The target, a probable dihydroxyacetone kinase regulator from Bacillota (the sequence may be one domain of it): MEKERITTTMTKRALAASLKKLMNQKALDKISIREIVEDCGVNRKTFYYHFTNIYDLLNWMFEDEAIEPVRKYDYLTEYDEVVRFAINYVEENEHVVSSAINALGRDELKKFFYNNFIENMRKIVDDISKEMVIPEDYKDFLIDFYTDSFASLLTNWTHNKDKNDKEKYIEYISITLFEGIRPDLERTHEHFANK
The starting binder, an antibody Fv made of a heavy-chain and a light-chain variable domain: VH: QVQLVESGGGVVQPGRSLRLSCAASGFTIGEVTMHWIRQSPGKGLEWVAIIFAGDDVTYYADSVKGRFTISRDNSKNTLYLQMNSLRAEDTAVYYCAKVLEEKFFSGRGMDVWGQGTTVTVSS VL: DIQMTQSPSTLSTSVGDRVTITCRASQSIGNNLAWYQQKPGKAPKLLIYKAHILHSGVPSRFSGSGSGTEFTLTISSLQPDDFATYYCQQLNPPLTFGQGTKLEIK

In silico complex, binder last:
């Protein structure tokens, strides 16, 4: 059981490393499962034990590399560290990210970030608003708005870096988006509590 | 539009064989990962077998391994479950299900299920 | 095999209530979890996949949360159509389901 879990993680990372290597050589939609498994020395059955297809592997790779390392942060108090890590990841992996955008479209990468940050955004909103009068549909709207904005800003970094200093970009995301959540909730609370 | 219809269930004695069919419409069965799942009052929902898109790689639950075989016929757009050496504990409603088709999220749930076919194994 | 344990097994509740159902995995499954709704005589219906992503056509009052070993399905304001049995499922072979949670009218 314990040995199998360690081997499982090592196998998944070997498959991801082979995918990354092949993405540097050719378009993502031209890469086959056969090429991946041959590169890392496993068989096709081993691939399918872990992943349904190449996009499933790519999704797992981004989760393991971009999302898992920031899971330890408190998004309410350490959001600037999360933003910094995410921007650094996109920058350091620009070739892989660009290949993913070319194959999948920008909207799919945005959905990836959205889906991976929405739970943390919900926790932030819930924590701040727990003693406030906020309609549930407004809470859902705000969670969606902030998560969608953050996902967009991350996805678009490569197009924005020529026009923006990285430290300023991180600072402005922190100020406008994350530090904006409490004032928005307070204004909403005052609106509905006075009814 | 997208639809799965199971057939081939019935009442059989222990040790006998039965073949279930799952006819697909609205999509090409060979391009989608497919499952068999069964449901009984004693065990609830239980996964039985999977066949992966494009490659026909298969996995089975330990309770059926060596007795059941999942397969498909792309020309008939039909999934099969060959059930050999049936036991009383195989008594259940059997469902086929297709996996959700999203690029990043392919393989992350079963979005279309058939209505089920009942298999009863009793002496 | 990864065991999936749901709680409660049965929940008596009223229209308009906030409902929370939990699912625990015997070992980490990351976010590889789906939630299903099943009504009597019908096949299960996918609600949520990847722990928190709402399937197309599912009302926004449903939400999922959790990762690793602890997962939650929440219905923010229960509607009459929501009385059913709910199952969680982990999606690594061999796939396993929770035992189900039946929502009953109080």
């Amino acid at each position: 059981m314990e040995k199998e879990r360690i081997t499982t993680t090592m196998t998944k990372r070997a498959l991801a490393a082979s995918l990354k290597k092949l993405m540097n050589q050719k378009a993502l939609d031209k890469i086959s499962i056969r090429e991946i498994v041959e590169d890392c020395g496993v068989n096709r059955k081993t691939f399918y034990y872990h992943f349904t297809n190449i996009y499933d592997l790519l999704n797992w790779m981004f989760e393991d590399e971009a999302i898992e390392p920031v899971r330890k942060y408190d998004y309410l108090t350490e959001y600037d560290e999360v933003v910094r890590f995410a921007i650094n990841y996109v920058e350091e992996n620009e070739h892989v990210v660009s290949s993913a955008i070319n194959a999948l479209g920008r909207d799919e990468l945005k959905k990836f970030f959205y889906n991976n940050f929405i739970e943390n955004m919900r926790k932030i909103v819930d924590d701040i608003s727990k003693e406030m009068v906020i309609p549930e549909d407004y809470k859902d709207f705000l969670i969606d708005f902030y998560t969608d904005s953050f996902a967009s800003l991350l996805t678009n970094w490569t197009h924005n870096k020529d026009k923006n200093d990285k430290e300023k970009y991180i600072e402005y995301i922190s100020i406008t988006l994350f530090e904006g959540i409490r004032p928005d909730l307070e204004r909403t609370h005052e609106h509905f509590a006075n009814k | 539009q997208v639809q799965l219809v199971e057939s081939g269930g019935g009442v059989v004695q222990p040790g006998r064989s039965l073949r279930l069919s799952c006819a697909a419409s609205g999509f090409t069965i060979g391009e989608v990962t497919m499952h068999w799942i069964r449901q009984s009052p004693g065990k609830g929902l239980e996964w039985v077998a999977i066949i992966f898109a494009g490659d026909d790689v298969t996995y089975y639950a330990d309770s059926v391994k060596g007795r059941f075989t999942i397969s498909r016929d792309n020309s008939k757009n039909t999934l099969y479950l060959q059930m050999n050496s049936l036991r009383a504990e195989d008594t259940a409603v059997y469902y086929c299900a297709k996996v959700l088709e999203e690029k990043f999220f392919s393989g992350r749930g079963m979005d279309v299920w058939g209505q089920g076919t009942t298999v009863t194994v009793s002496s | 095999d990864i065991q999936m344990t749901q709680s409660p097994s049965t929940l008596s509740t009223s229209v308009g209530d906030r409902v929370t159902i939990t699912c625990r995995a015997s070992q980490s499954i990351g976010n590889n979890l789906a939630w299903y709704q099943q009504k009597p005589g019908k096949a299960p219906k996918l609600l949520i996949y990847k722990a928190h992503i709402l399937h197309s056509g599912v009302p926004s009052r449903f939400s999922g949360s959790g990762s690793g070993t602890e997962f939650t399905l929440t219905i923010s304001s229960l509607q009459p159509d929501d009385f059913a049995t709910y199952y969680c499922q982990q999606l690594n072979p061999p796939l396993t389901f929770g035992q189900g949670t039946k929502l009953e009218i109080k």

Everything here about structure and binding is computed, not measured at the bench. Residues are numbered sequentially along each chain, not by an antibody numbering scheme.

The site on the target is mostly helical, with a short loop around Thr52 and Asn53. It mixes greasy and aromatic residues (Tyr48, Tyr49, Leu58, Phe62, Leu104, Phe112) with charged ones (Arg44, Asp56, Glu63, Arg71, Glu119). In the starting model, heavy-chain Phe104 fills the greasy patch, heavy-chain Asp55 forms a salt bridge with target Arg44, and light-chain Lys50 forms one with target Glu63. Each round below tests a change on the best design so far.

### Round 1: light-chain position 31

Problem: Position 31 sits in the first light-chain CDR loop. Is p.Asn31Phe predicted to help or hurt?

Solution: Neither; the prediction is a tie, and the starting design stays in place. Asn31 hydrogen-bonds to target Glu63. Phe31 gives that up and only grazes target Arg71 and Asn116. A large aromatic ring can't replace the polar contact, but any cost seems to be balanced elsewhere, and the contacts don't show clearly where.

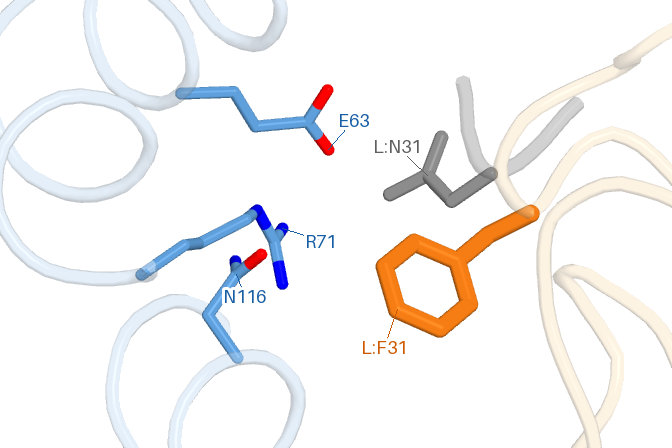
Light-chain p.Asn31Phe, with the old side chain in gray, the new one in orange, and target Glu63, Arg71 and Asn116 in blue. In every panel, a dashed line is a polar contact in that particular model; only those that persist from model to model count as bonds in the text.

### Round 2: heavy-chain position 103

Problem: Position 103 is in the third heavy-chain CDR loop. True or false: the p.Lys103Tyr variant is predicted to outperform the best design so far in binding the target.

Solution: False, the two are predicted to tie, so Lys103 stays. Lys103 lies against target Leu104. Tyr103 keeps that contact and adds one with target Glu108. The extra contact is probably worth little, since an aromatic ring has no charge to offer an acidic residue.

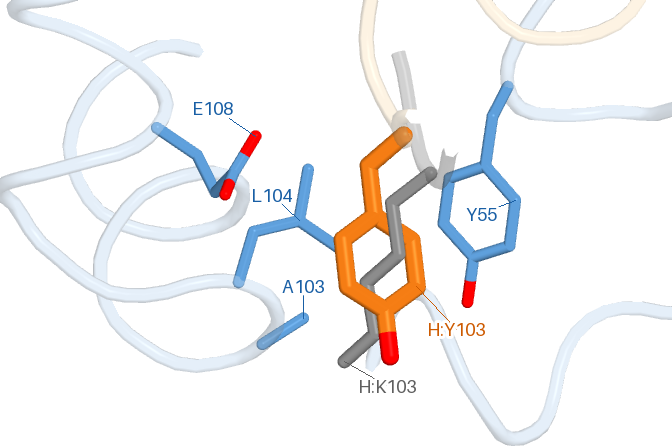
Heavy-chain p.Lys103Tyr beside target Tyr55, Ala103, Leu104 and Glu108.

### Round 3: heavy-chain position 59

Problem: Position 59 is in the second heavy-chain CDR loop. Is predicted binding lost with p.Tyr59Leu?

Solution: No, it's gained; the swap is predicted to bind better and becomes the best design so far. This is surprising on paper. The Tyr59 side chain hydrogen-bonds to the backbone of target Lys45 and rests on Lys45, Tyr48 and Tyr49. Leu59 keeps only the contacts with Lys45 and Tyr49, and the neighboring Thr58 loses its own backbone hydrogen bond to Lys45. The listed contacts don't explain the gain.

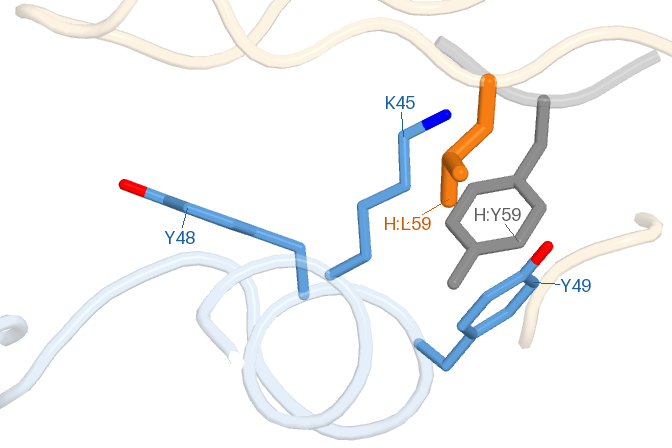
Heavy-chain p.Tyr59Leu against target Lys45, Tyr48 and Tyr49.

### Round 4: light-chain position 31 again

Problem: The same light-chain position now gets a long, positively charged side chain. Does p.Asn31Arg help or hurt predicted binding?

Solution: Neither; it is predicted to tie, and Asn31 stays. In this background Asn31 makes only slight contact with target Glu63. Arg31 hydrogen-bonds to target Asn116 and to the backbone of Asn115, and lies against Asn116. It also comes close to target Arg71, which carries the same charge. That repulsion may offset the new hydrogen bonds.

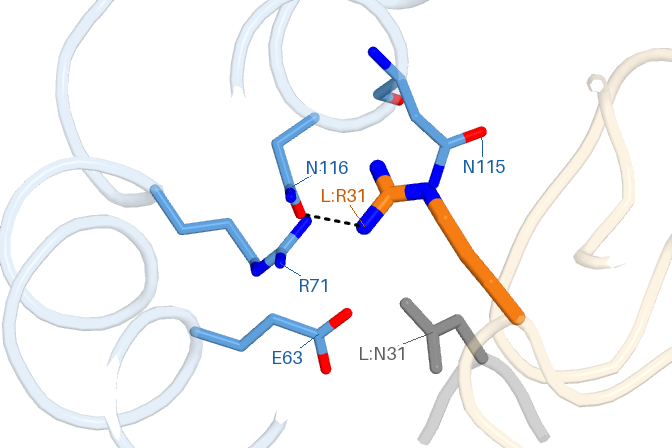
Light-chain p.Asn31Arg near target Glu63, Arg71, Asn115 and Asn116.

### Round 5: light-chain position 93

Problem: Position 93 is in the third light-chain CDR loop. True or false: the p.Pro93Met variant is predicted to outperform the best design so far.

Solution: True, it is predicted to outperform it, and Met93 is carried forward. Pro93 simply rests on target Tyr49. Met93 still does, and its backbone adds a hydrogen bond to the same residue. Elsewhere, heavy-chain Ser106 loses a hydrogen bond to target Asn53. The added bond, together with a longer greasy side chain beside an aromatic residue, may account for the gain.

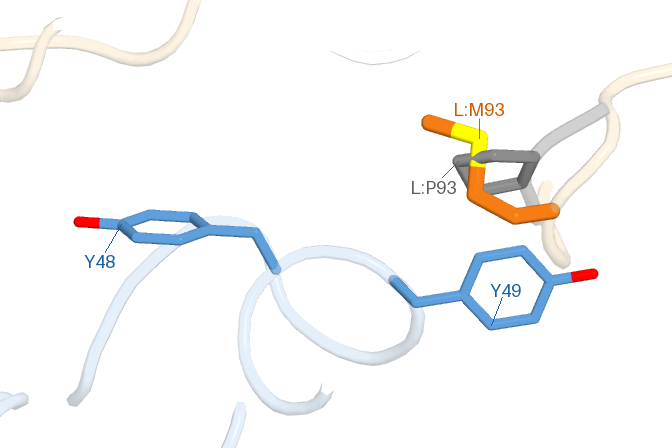
Light-chain p.Pro93Met beside target Tyr48 and Tyr49.

### Round 6: light-chain position 52

Problem: Position 52 is in the second light-chain CDR loop. Is predicted binding lost with p.His52Asn?

Solution: No, it's gained; the variant is predicted to bind better and becomes the best design so far. The His52 side chain hydrogen-bonds to the backbone of target Asn115 and lies against Asn115 and Ile118. Asn52 keeps the hydrogen bond, gives up the packing, and adds a hydrogen bond to target Glu119. A compact polar side chain seems to suit this polar spot, although heavy-chain contacts shift too: Phe104, for one, gains a backbone hydrogen bond to target Asn59.

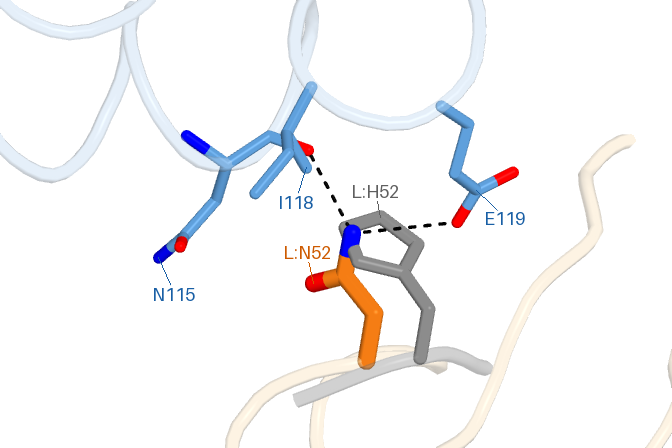
Light-chain p.His52Asn with target Asn115, Ile118 and Glu119.

### Round 7: heavy-chain position 103, charge reversed

Problem: Back in the third heavy-chain CDR loop, a positive side chain becomes a negative one. Does p.Lys103Glu help or hurt predicted binding?

Solution: It hurts; predicted binding is worse, and Lys103 is kept. Lys103 now lies along target Tyr55 and Leu104. Glu103 makes only passing contact with those two and with target Asp56. Putting a negative charge near an acidic residue is a likely part of the problem.

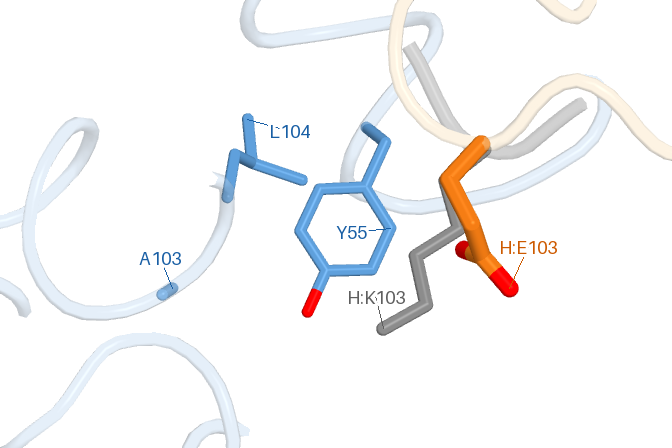
Heavy-chain p.Lys103Glu near target Tyr55, Ala103 and Leu104.

### Round 8: light-chain position 32

Problem: Position 32 is in the first light-chain CDR loop. True or false: the p.Asn32Tyr variant is predicted to outperform the best design so far.

Solution: False, the two are predicted to tie, and Asn32 stays for now. Asn32 has no steady contact with the target. Tyr32 hydrogen-bonds to target Asp56 and lies against Asp56 and Trp60, which looks like a clear improvement. Meanwhile, heavy-chain Glu102 moves close to target Glu108, and that repulsion may cancel some of the benefit.

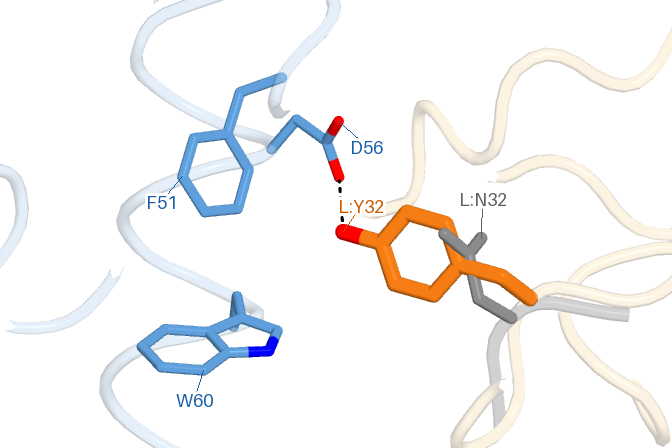
Light-chain p.Asn32Tyr reaching target Phe51, Asp56 and Trp60.

### Round 9: heavy-chain position 52

Problem: Position 52 is in the second heavy-chain CDR loop. Is predicted binding lost with p.Phe52Asp?

Solution: Yes, predicted binding declines, and Phe52 is retained. Phe52 lies against target Tyr48 and Thr52. Asp52 still touches Tyr48 and even hydrogen-bonds to it, but loses Thr52. A small charged side chain probably can't make up for the greasy surface of an aromatic ring here.

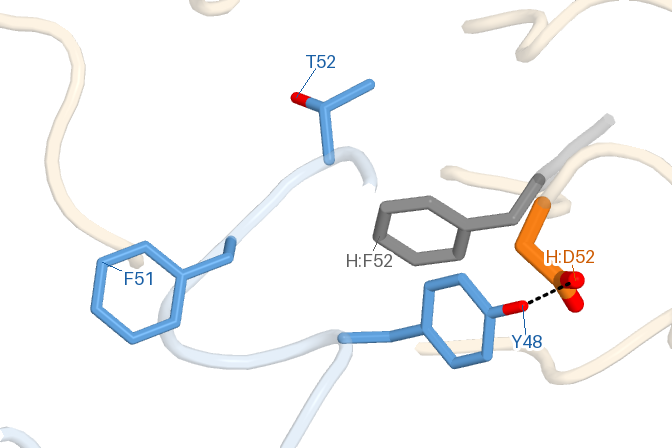
Heavy-chain p.Phe52Asp by target Tyr48, Phe51 and Thr52.

### Round 10: three positions together

Problem: This round combines heavy-chain p.Gly107Asn, in the third CDR loop, with light-chain p.Asn31Arg and p.Asn32Tyr, both in the first. Does the trio help or hurt predicted binding?

Solution: It helps; the combination is predicted to bind better, and all three swaps are carried forward. Arg31 now forms a salt bridge with target Glu63, while hydrogen-bonding to Asn116 and the backbone of Asn115. Tyr32 again engages target Asp56 and Trp60. At heavy-chain position 107, Gly gives up a backbone hydrogen bond to target Thr52, and Asn only brushes that residue. Each light-chain swap tied on its own in an earlier background, and p.Gly107Asn was never tried alone, so the gain belongs to the set.

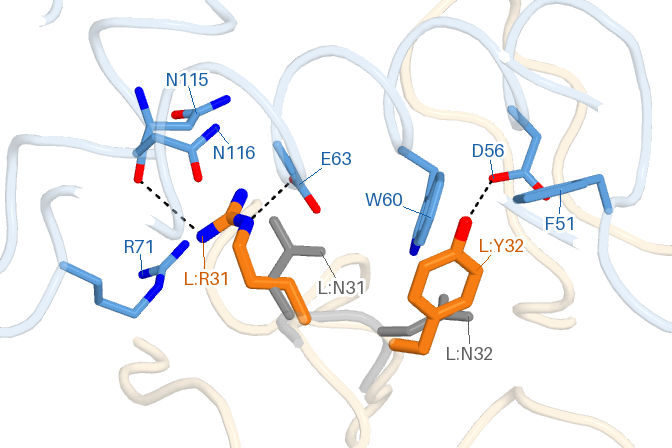
Light-chain p.Asn31Arg and p.Asn32Tyr among target Phe51, Asp56, Trp60, Glu63, Arg71, Asn115 and Asn116.

### Round 11: light-chain position 31, charge removed

Problem: The new arginine in the first light-chain CDR loop gives way to a greasy side chain. True or false: the p.Arg31Leu variant is predicted to outperform the best design so far.

Solution: False, it is predicted to underperform, and Arg31 stays. Arg31 holds target Glu63 through a salt bridge and Asn115 and Asn116 through hydrogen bonds. Leu31 only skims Glu63 and Asn116, and light-chain Asn52 also loses its hydrogen bond to target Glu119. Leucine has neither the charge nor the polarity to replace those interactions, which probably explains the drop.

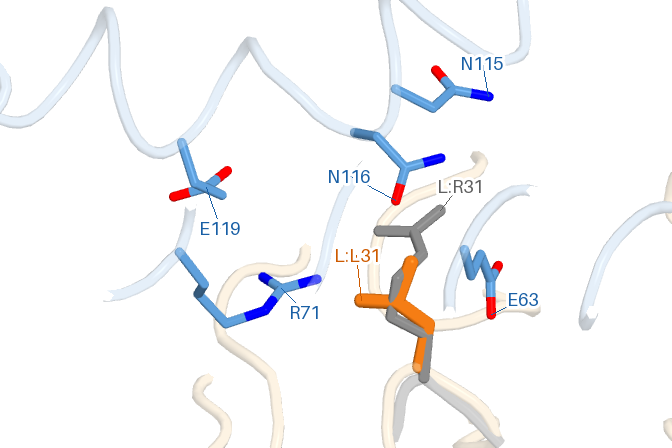
Light-chain p.Arg31Leu near target Glu63, Arg71, Asn115, Asn116 and Glu119.

### Round 12: heavy-chain position 103, made aromatic

Problem: The third heavy-chain CDR loop is tested again, this time with a greasy ring. Is predicted binding lost with p.Lys103Phe?

Solution: Yes, predicted binding declines, and Lys103 remains. Both Lys103 and Phe103 lie against target Tyr55 and Leu104, and heavy-chain Phe52 even regains its contact with Thr52. The contacts don't explain the decline.

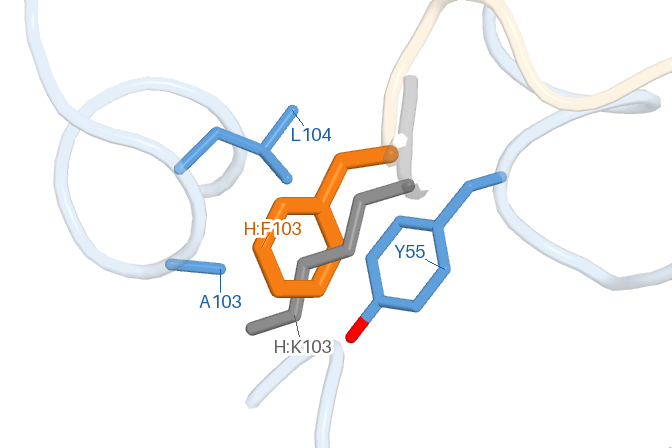
Heavy-chain p.Lys103Phe over target Tyr55, Ala103 and Leu104.

### Round 13: heavy-chain position 104

Problem: Position 104 is also in the third heavy-chain CDR loop. Does p.Phe104His help or hurt predicted binding?

Solution: It hurts; predicted binding is worse, and Phe104 stays. Phe104 lies among target Leu58, Asn59, Phe62, Leu104, Glu108 and Phe112, with a backbone hydrogen bond to Asn59. His104 keeps only Glu108, to which it also hydrogen-bonds. The neighboring Phe105 picks up Leu58 and Asn59, apparently not enough to compensate. A more polar ring is likely a poor match for this greasy pocket.

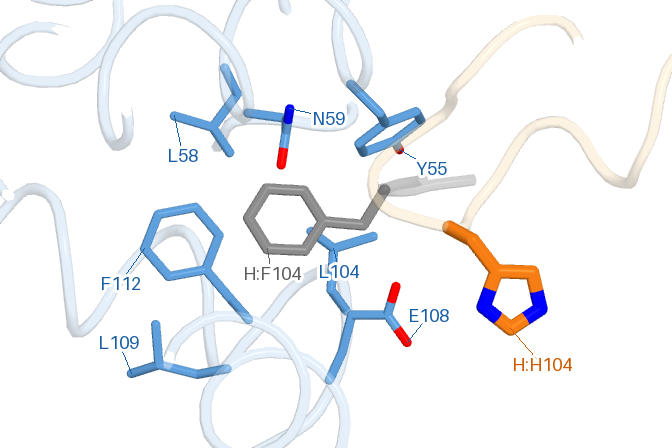
Heavy-chain p.Phe104His among target Tyr55, Leu58, Asn59, Leu104, Glu108, Leu109 and Phe112.

### Round 14: light-chain position 29

Problem: Position 29 is in the first light-chain CDR loop. True or false: the p.Ile29Val variant is predicted to outperform the best design so far.

Solution: False, the two are predicted to tie, and Ile29 stays. Neither side chain has a steady contact with the target. Both are greasy and similar in size, so a small effect is unsurprising.

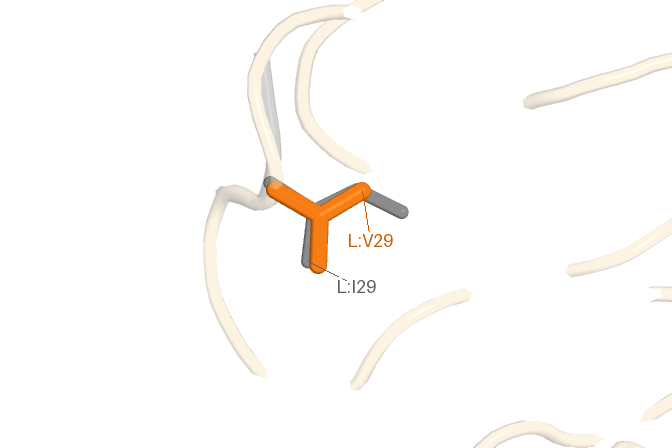
Light-chain p.Ile29Val, with no target residue close enough to be drawn.

### The overall best

The best design overall is the one from round 10. It carries heavy-chain p.Tyr59Leu and p.Gly107Asn, and light-chain p.Asn31Arg, p.Asn32Tyr, p.His52Asn and p.Pro93Met. It is predicted to bind far better than the starting design: VH: QVQLVESGGGVVQPGRSLRLSCAASGFTIGEVTMHWIRQSPGKGLEWVAIIFAGDDVTLYADSVKGRFTISRDNSKNTLYLQMNSLRAEDTAVYYCAKVLEEKFFSNRGMDVWGQGTTVTVSS VL: DIQMTQSPSTLSTSVGDRVTITCRASQSIGRYLAWYQQKPGKAPKLLIYKANILHSGVPSRFSGSGSGTEFTLTISSLQPDDFATYYCQQLNMPLTFGQGTKLEIK

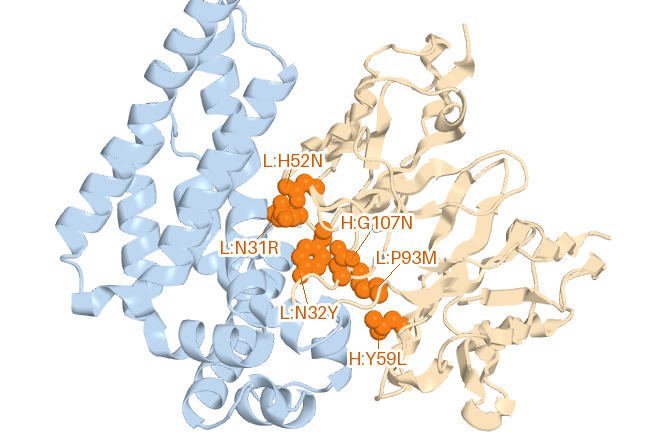
The whole final complex, with the target in pale blue, the binder in pale orange, and the side chains that differ from the start as orange spheres.

### What this target wants from a binder

The predictions favor a greasy aromatic anchor at heavy-chain position 104, set among target Leu58, Phe62, Leu104 and Phe112; histidine is a poor substitute. They also favor phenylalanine over aspartate at heavy-chain 52, beside Tyr48. At heavy-chain 59 leucine is preferred to tyrosine, for reasons the contacts don't reveal.

Heavy-chain 103 is best left as lysine. Tyrosine tied in an early background, while glutamate and phenylalanine did worse in later ones. Avoiding a negative charge near target Asp56 is the clearest lesson there.

On the light chain, the predictions favor a compact polar asparagine at 52, near Asn115 and Glu119, and methionine over proline at 93, against Tyr49. Arginine at 31 looks valuable once it pairs with target Glu63: replacing it with leucine hurts, though arginine alone in an earlier background only tied. Tyrosine at 32 makes sensible contacts with Asp56 and Trp60, but its own contribution is unproven, as is that of asparagine at heavy-chain 107.

The salt bridges from heavy-chain Asp55 to target Arg44 and from light-chain Lys50 to target Glu63 are present in both the first and final models. No round tests them, so keeping them is a sensible default, not a demonstrated need.